The target is a sterol carrier protein from the bacterial family Roseobacteraceae, and the sequence used here may be just one domain of it. Its binding site is a largely nonpolar surface formed by helices, strands and loops, with charged residues around the edge.

Target sequence: MTKPTLEEMTAEMRKRVGEDSGFGHTVKFNFGDDGVIFIDAKNVPHVVSNEDNDAETIVNIKFGDFCKISDGSKDPTEAFMAGRMTIDGNVDAGWKLGSIIGPDRA

Starting binder, a 66-residue miniprotein: PSPEEKLALAVDPIFQFVGLAILYNAAKETAEQEGGKEKKDALKEMKDLVKQMGQLLKDFKKALNA

Modelled complex:
């Protein structure tokens, strides 16, 4: 099974986030040496890129582990509790992320 | 589903999990800094959030196999 590239993952996130999701915050997925996915949903039109910018919410995880979570083969709760995935953000962002965002949500 | 469809299915669960984890961290901090009812409520919230994390994974795996 072919592991997704950073570019493929970024494209799917960009597609889902759209131009104006209403999320109102910034998020960075930090994969270390493998790069980042940065999401600016605070400004319209929203920006999703691989530029390493500062963000209100930062997810730290290895890209390999992230890919395994994305295909269902790794339990994100186990990774989070073990400290292999760390997540820093504020509760307003947390609530909004948990509510699912994007233009394709009716 | 194709590999592209499976990847697309993962995005919402990933965002939802990040949100649950943020709320978990906040409740954990409250439980560590407070006592009495505030501590008890925070510990209960942590337990509920872990349950939600488990349900999220279950639903995601179901969608992948649909």
């Amino acid at each position: 099974m072919t592991k997704p590239t950073l570019e493929e993952m970024t494209a799917e996130m960009r597609k889902r986030v759209g131009e104006d999701s209403g999320f109102g915050h910034t998020v960075k997925f930090n994969f270390g040496d493998d790069g980042v996915i940065f999401i600016d949903a605070k400004n319209v039109p929203h920006v999703v890129s691989n530029e390493d910018n500062d963000a209100e919410t930062i997810v730290n995880i290895k890209f390999g582990d992230f890919c395994k979570i994305s295909d269902g083969s790794k339990d994100p709760t186990e990774a989070f509790m073990a400290g292999r995935m760390t997540i820093d953000g504020n509760v307003d962002a947390g609530w909004k992320l948990g509510s699912i965002i994007g233009p394709d949500r009716a | 589903p194709s590999p592209e469809e499976k990847l697309a299915l993962a995005v919402d669960p990933i965002f939802q999990f990040v949100g649950l984890a943020i709320l978990y961290n906040a409740a954990k901090e409250t439980a560590e800094q407070e006592g009495g009812k505030e501590k008890k409520d925070a510990l209960k919230e942590m337990k509920d959030l872990v349950k939600q994390m488990g349900q999220l994974l279950k639903d995601f795996k179901k969608a992948l196999n649909a």

The binder lays its first helix along the site, with its second helix contributing at one side. All structures and binding effects described here are computed rather than measured, and they may be mistaken. Each variant is built on the working design, the best so far, which is initially the starting binder.

## Variant 1: positions 15, 17 and 24

Phenylalanine 15 goes to histidine, phenylalanine 17 to tyrosine, and tyrosine 24 to leucine. Phe15 sits among target Met13, Val17, Phe29, Ile39 and Leu97, Phe17 against target Pro76, Thr77, Phe80, Met85 and Ile87, and Tyr24 against target Phe80 and Met81.

The calculation strongly disfavors the combination and finds no reliable placement for the binder. Burying polar groups in two greasy pockets is a plausible cause, although the three effects cannot be separated.

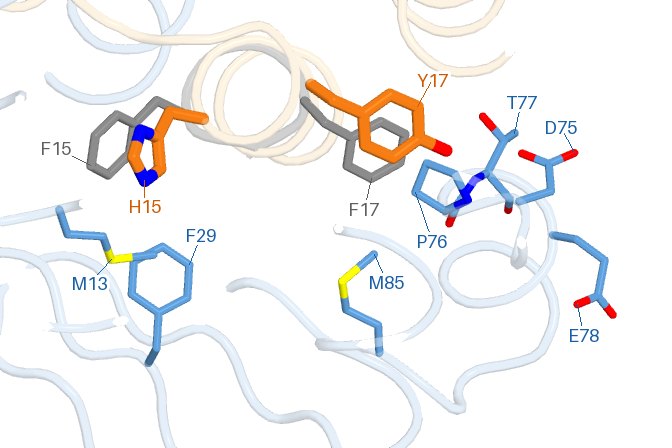
Phenylalanine 15 to histidine and phenylalanine 17 to tyrosine, overlaid on the earlier pose near target Met13, Phe29, Pro76 and Met85, with old side chains gray, new ones orange and target residues blue. Dashes in these pictures mark polar contacts in a single prediction; a bond that most other predictions lack is treated as absent in the text.

## Variant 2: position 57

Leucine 57, which rests on target Asp75 and Pro76 from the second helix, becomes phenylalanine.

Predicted binding is essentially unchanged, so the starting binder stays in place. The ring also reaches target Gly72 and Lys74, but binder Phe60 loses Gly72, suggesting that contact is largely redistributed.

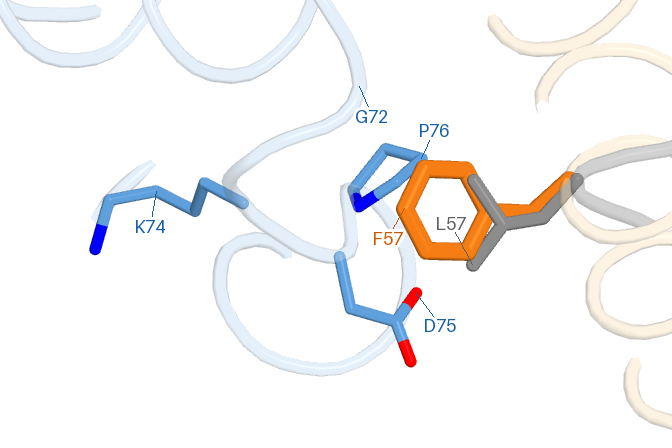
Leucine 57 to phenylalanine, with target Gly72, Lys74, Asp75 and Pro76.

## Variant 3: leucine 7

The substitution is leucine 7 to glutamate. The leucine lies against target Pro4, Glu8, Met9 and Glu12.

This variant is predicted to bind far more weakly. Glu7 makes no lasting contact, and binder Val11 loses target Glu12. Repulsion from the target's glutamates may add to the loss of nonpolar packing.

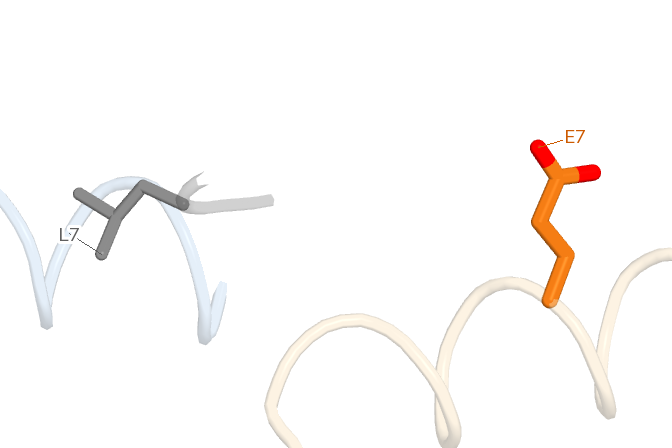
Leucine 7 to glutamate, with the old binder overlaid on the new pose and no target residue near enough to draw.

## Variant 4: position 21

Alanine 21, whose methyl group meets target Phe80 and Ile87, changes to lysine.

The modelled interface deteriorates sharply, leaving no trustworthy binding arrangement. A long, charged side chain probably finds neither room nor a partner between these hydrophobic residues.

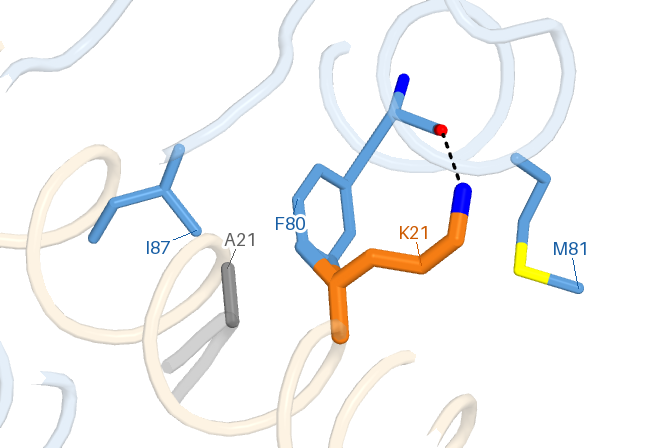
Alanine 21 to lysine, with target Phe80, Met81 and Ile87.

## Variant 5: position 7

Leucine 7 to lysine puts a positive charge where the leucine touches target Pro4, Glu8, Met9 and Glu12.

The substitution is predicted to be very harmful. Lys7 finds no stable partner, and the binder shifts, forming a salt bridge from its Asp59 to target Arg105 while its Val11 leaves target Glu12 and Met13. Since both charges fare badly, the common problem is probably the loss of leucine's hydrophobic packing.

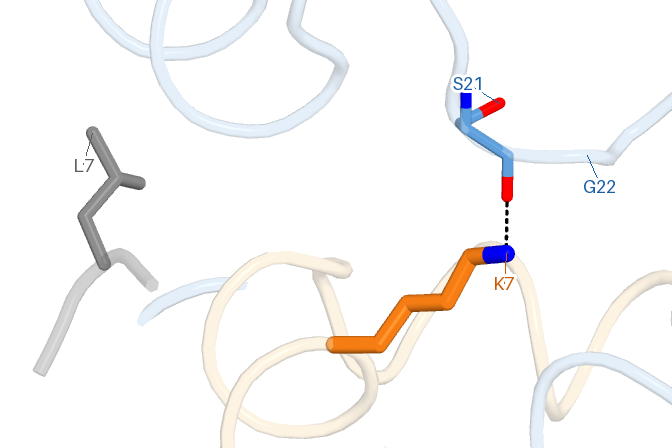
Leucine 7 to lysine, with the old binder overlaid on the new pose, near target Ser21 and Gly22.

## Variant 6: positions 21, 23 and 60

Alanine 21 goes to tryptophan, leucine 23 to valine, and phenylalanine 60 to tyrosine. The original residues touch, respectively, target Phe80 and Ile87, Val91 and Gly94, and Ser70 and Gly72.

Together they are predicted to diminish binding greatly. Trp21 retains alanine's partners, Val23 trades target Val91 for Trp95, and Tyr60 hydrogen-bonds to the backbone of target Ser70. However, binder Phe17 loses target Phe80 and Ile87. The bulky tryptophan may be crowding it out, though this variant cannot single out a cause.

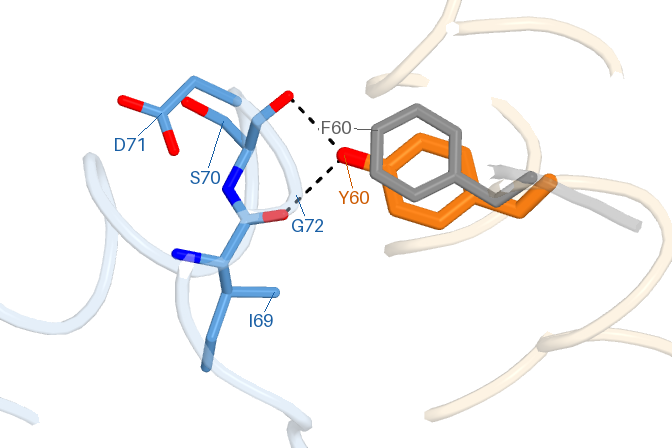
Phenylalanine 60 to tyrosine, with target Ile69, Ser70, Asp71 and Gly72.

## Variant 7: position 25

Asparagine 25 becomes tryptophan. The asparagine touches target Phe80 and hydrogen-bonds to the backbone of target Ile87.

The result is predicted to bind more weakly. Trp25 has no consistent contact, and binder Phe17 and Ala21 both lose target Ile87. The small amide's hydrogen bond probably helps hold this stretch of helix against the target's strand.

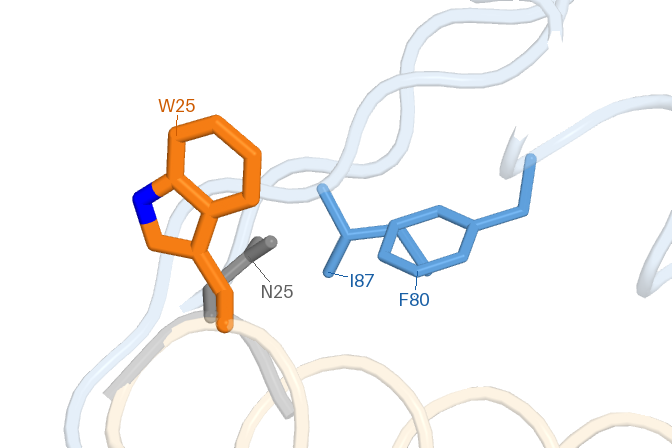
Asparagine 25 to tryptophan, with target Phe80 and Ile87.

## Variant 8: positions 7, 10 and 16

Here leucine 7 changes to asparagine, alanine 10 to proline, and glutamine 16 to asparagine. Leu7 occupies its patch around target Met9, Ala10 meets target Ser70, and Gln16 grazes target Leu97 and Gly98.

The set is heavily disfavored by the calculation. Asn16 reaches target Ile101, but Asn7 and Pro10 only brush target Arg16. Losing Leu7 again may be explanation enough, and proline could also distort the helix.

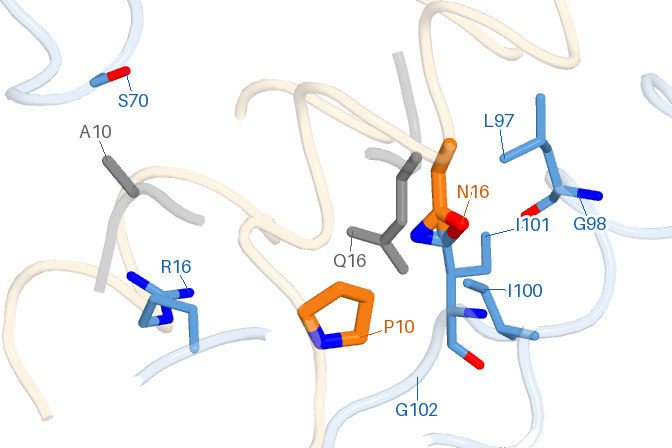
Glutamine 16 to asparagine and alanine 10 to proline, with target Arg16, Ser70, Leu97, Gly98 and Ile101.

## Variant 9: position 50

Valine 50, in marginal contact with target Met81, is lengthened to isoleucine.

The change is predicted to be harmless but no improvement, and is not kept. Ile50 settles against Met81, so this peripheral contact seems to be worth little.

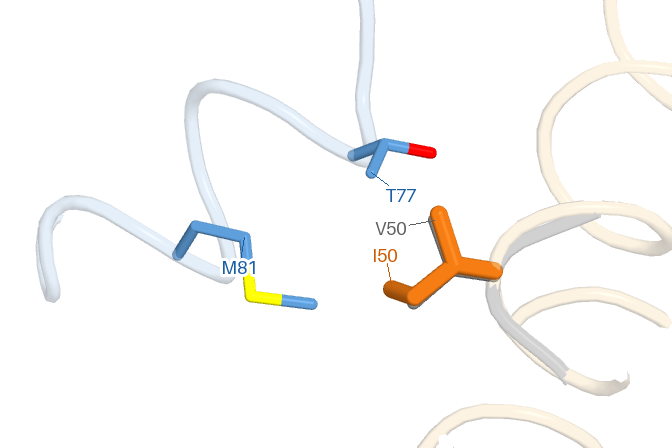
Valine 50 to isoleucine, with target Thr77 and Met81.

## Variant 10: position 26

Alanine 26 to valine enlarges a residue that only just reaches target Val91.

The modelled interface is about as good as before, and alanine stays. Val26 still only skims Val91, while binder Leu23 picks up target Trp95. Position 26 probably lies too far out to matter much.

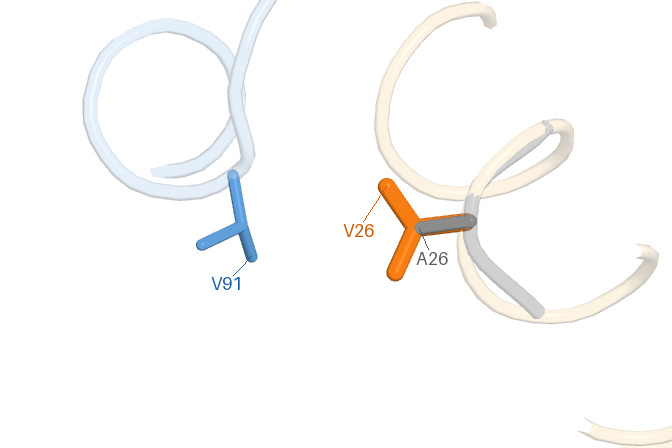
Alanine 26 to valine, with target Val91.

## Variant 11: leucine 57

Leucine 57, beside target Asp75 and Pro76, is replaced by isoleucine.

The calculation shows no real preference, so the working design is unchanged. Ile57 keeps only Pro76, and binder Met53 loses target Thr77. This spot appears to accept hydrophobic side chains of several shapes.

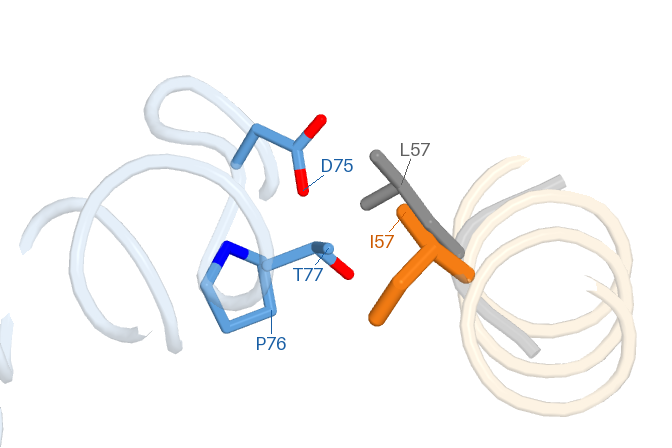
Leucine 57 to isoleucine, with target Asp75, Pro76 and Thr77.

## Variant 12: positions 3, 57 and 64

Proline 3 goes to alanine, leucine 57 to phenylalanine, and leucine 64 to tyrosine. Pro3 has no regular contact, Leu57 touches target Asp75 and Pro76, and Leu64 lightly brushes target Asp71 and Gly72.

This variant is predicted to bind more tightly and becomes the working design, carrying all three substitutions forward. Ala3 remains free of the target, Phe57 covers target Gly72, Lys74, Asp75 and Pro76, and binder Tyr64 and Phe60 both lie against target Asp71. The aromatic rings may cover this loop better together. Phe57 alone was neutral, so the gain probably needs at least one of the other changes.

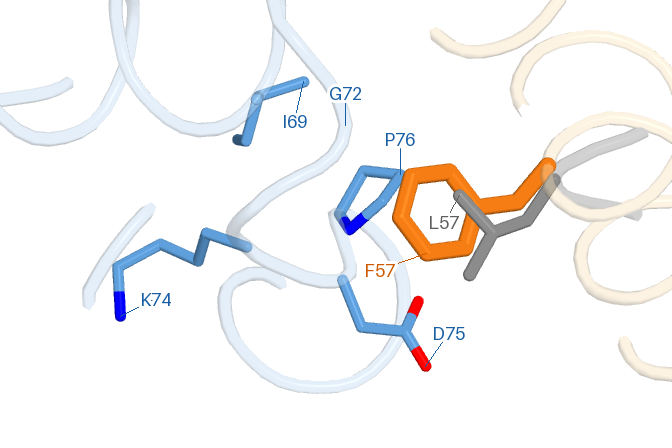
Leucine 57 to phenylalanine, with target Ile69, Gly72, Lys74, Asp75 and Pro76.

## Variant 13: position 13

Proline 13, which sits within the first helix and makes no sustained target contact, changes to leucine.

The substitution is predicted to boost binding and joins the working design. Leu13 merely grazes target Ile69, while binder Phe15 gains target Arg16 and binder Phe60 loses target Asp71. These contacts hardly explain the gain. Proline lacks the backbone NH needed for helical hydrogen bonding, so replacing it may steady the main binding helix.

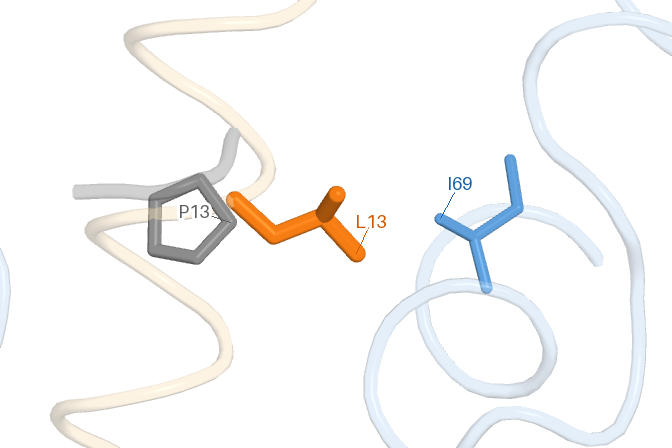
Proline 13 to leucine, with target Ile69.

## Variant 14: positions 11, 16 and 24

Valine 11 becomes histidine, glutamine 16 becomes serine, and tyrosine 24 becomes serine. In the working design, Val11 touches target Glu12, Met13 and Arg16, Gln16 meets target Gly102, and Tyr24 lies on target Phe80 and Met81.

The modelled interface deteriorates badly. His11 loses target Arg16, the serines make only glancing contacts, and binder Leu7, Phe15 and Phe17 each give up some packing. Lost nonpolar surface at positions 11 and 24 is a likely cause, but neither is tested alone.

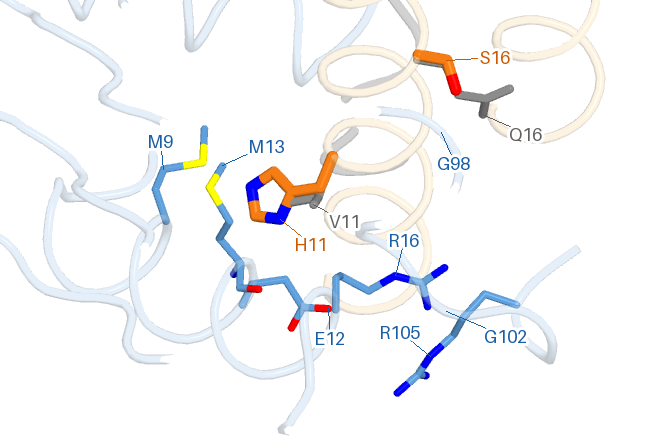
Valine 11 to histidine and glutamine 16 to serine, with target Glu12, Met13, Arg16, Gly98 and Gly102.

## Variant 15: position 23

Leucine 23, in contact with target Val91 and Gly94, is exchanged for methionine.

Predicted binding holds about level, and leucine is retained. Met23 keeps both partners and adds target Trp95, while binder Tyr64 loses target Met1. Either flexible or branched hydrophobic chains seem able to serve here.

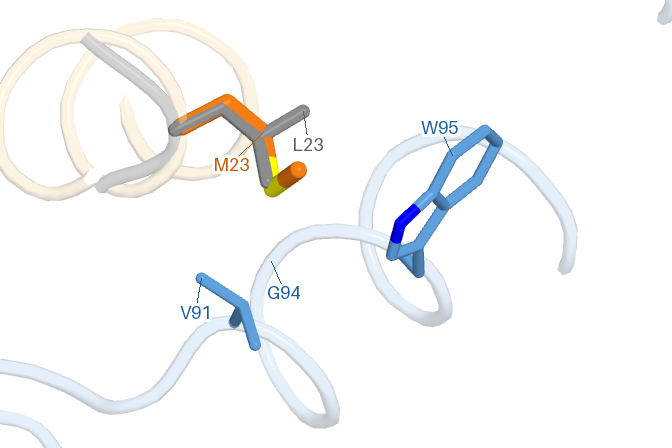
Leucine 23 to methionine, with target Val91, Gly94 and Trp95.

## Variant 16: positions 15, 16 and 22

Phenylalanine 15 goes to leucine, glutamine 16 to glutamate, and isoleucine 22 to leucine. Phe15 fills the pocket around target Met13, Phe29 and Leu97, Gln16 touches target Gly102, and Ile22 meets target Ile87, Gly89, Asn90 and Gly94.

The combination is predicted to be neutral and is not adopted. Leu15 keeps only target Phe29 and Ile101, Glu16 hardly engages, and Leu22 exchanges target Asn90 for Thr57 and Ala93. Position 15 may need hydrophobicity more than a ring, or gains at 22 may mask a loss.

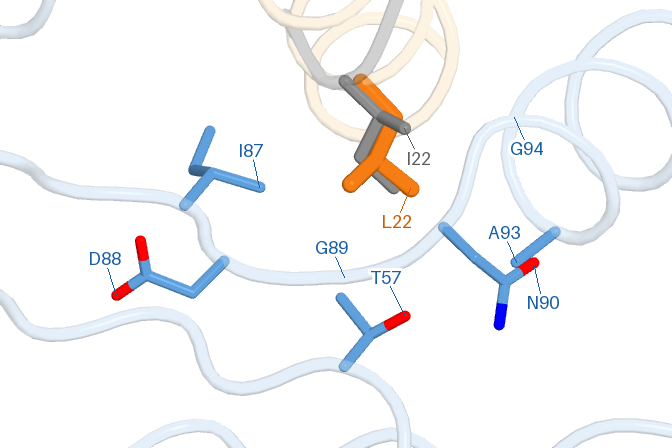
Isoleucine 22 to leucine, with target Thr57, Ile87, Gly89, Asn90, Ala93 and Gly94.

## Variant 17: position 17

Phenylalanine 17 changes to leucine. Its ring spans target Pro76, Thr77, Phe80, Met85 and Ile87.

The substitution is predicted to diminish binding and is set aside. Leu17 holds only Pro76, suggesting that the smaller side chain cannot fill this broad pocket.

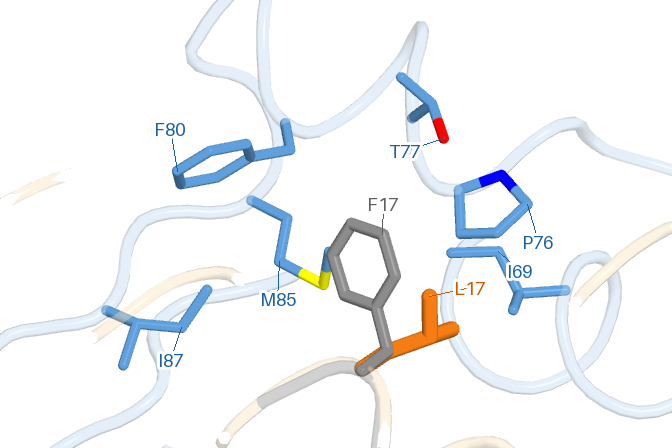
Phenylalanine 17 to leucine, with target Pro76, Thr77, Phe80, Met85 and Ile87.

## What the target wants

The best design is variant 13, which has a confidently modelled interface and is predicted to bind much more tightly than the starting binder. It carries proline 3 to alanine, proline 13 to leucine, leucine 57 to phenylalanine and leucine 64 to tyrosine.

Final binder sequence: PSAEEKLALAVDLIFQFVGLAILYNAAKETAEQEGGKEKKDALKEMKDLVKQMGQLFKDFKKAYNA

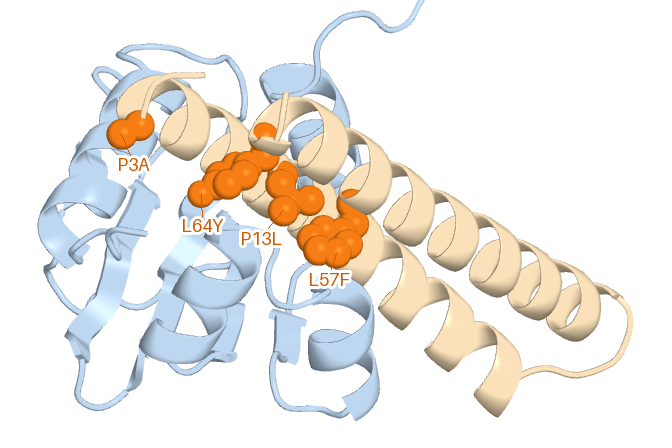
The whole final complex, with the target pale blue, the binder pale orange and the side chains that differ from the start as orange spheres.

The predictions favor an uninterrupted first helix with a hydrophobic face. On the binder, Leu7 covers the patch around target Met9, and Phe17 supplies a large ring between target Pro76 and Ile87. Ala21 appears best kept small, and Asn25 offers a hydrogen bond to the backbone of target Ile87. Binder Val11, Ile14, Phe15, Val18, Ile22 and Tyr24 complete the packing, and binder Asp12 pairs with target Arg16, though none of these is tested individually.

The edges allow more freedom. Binder positions 23, 26, 50 and 57 tolerate modest hydrophobic exchanges, and aromatic residues at 57 and 64 are favored as part of a combination. The calculations argue against charge at 7 or 21, tryptophan at 25, a smaller side chain at 17 and proline at 13, and more tentatively against polar groups in the nonpolar pockets.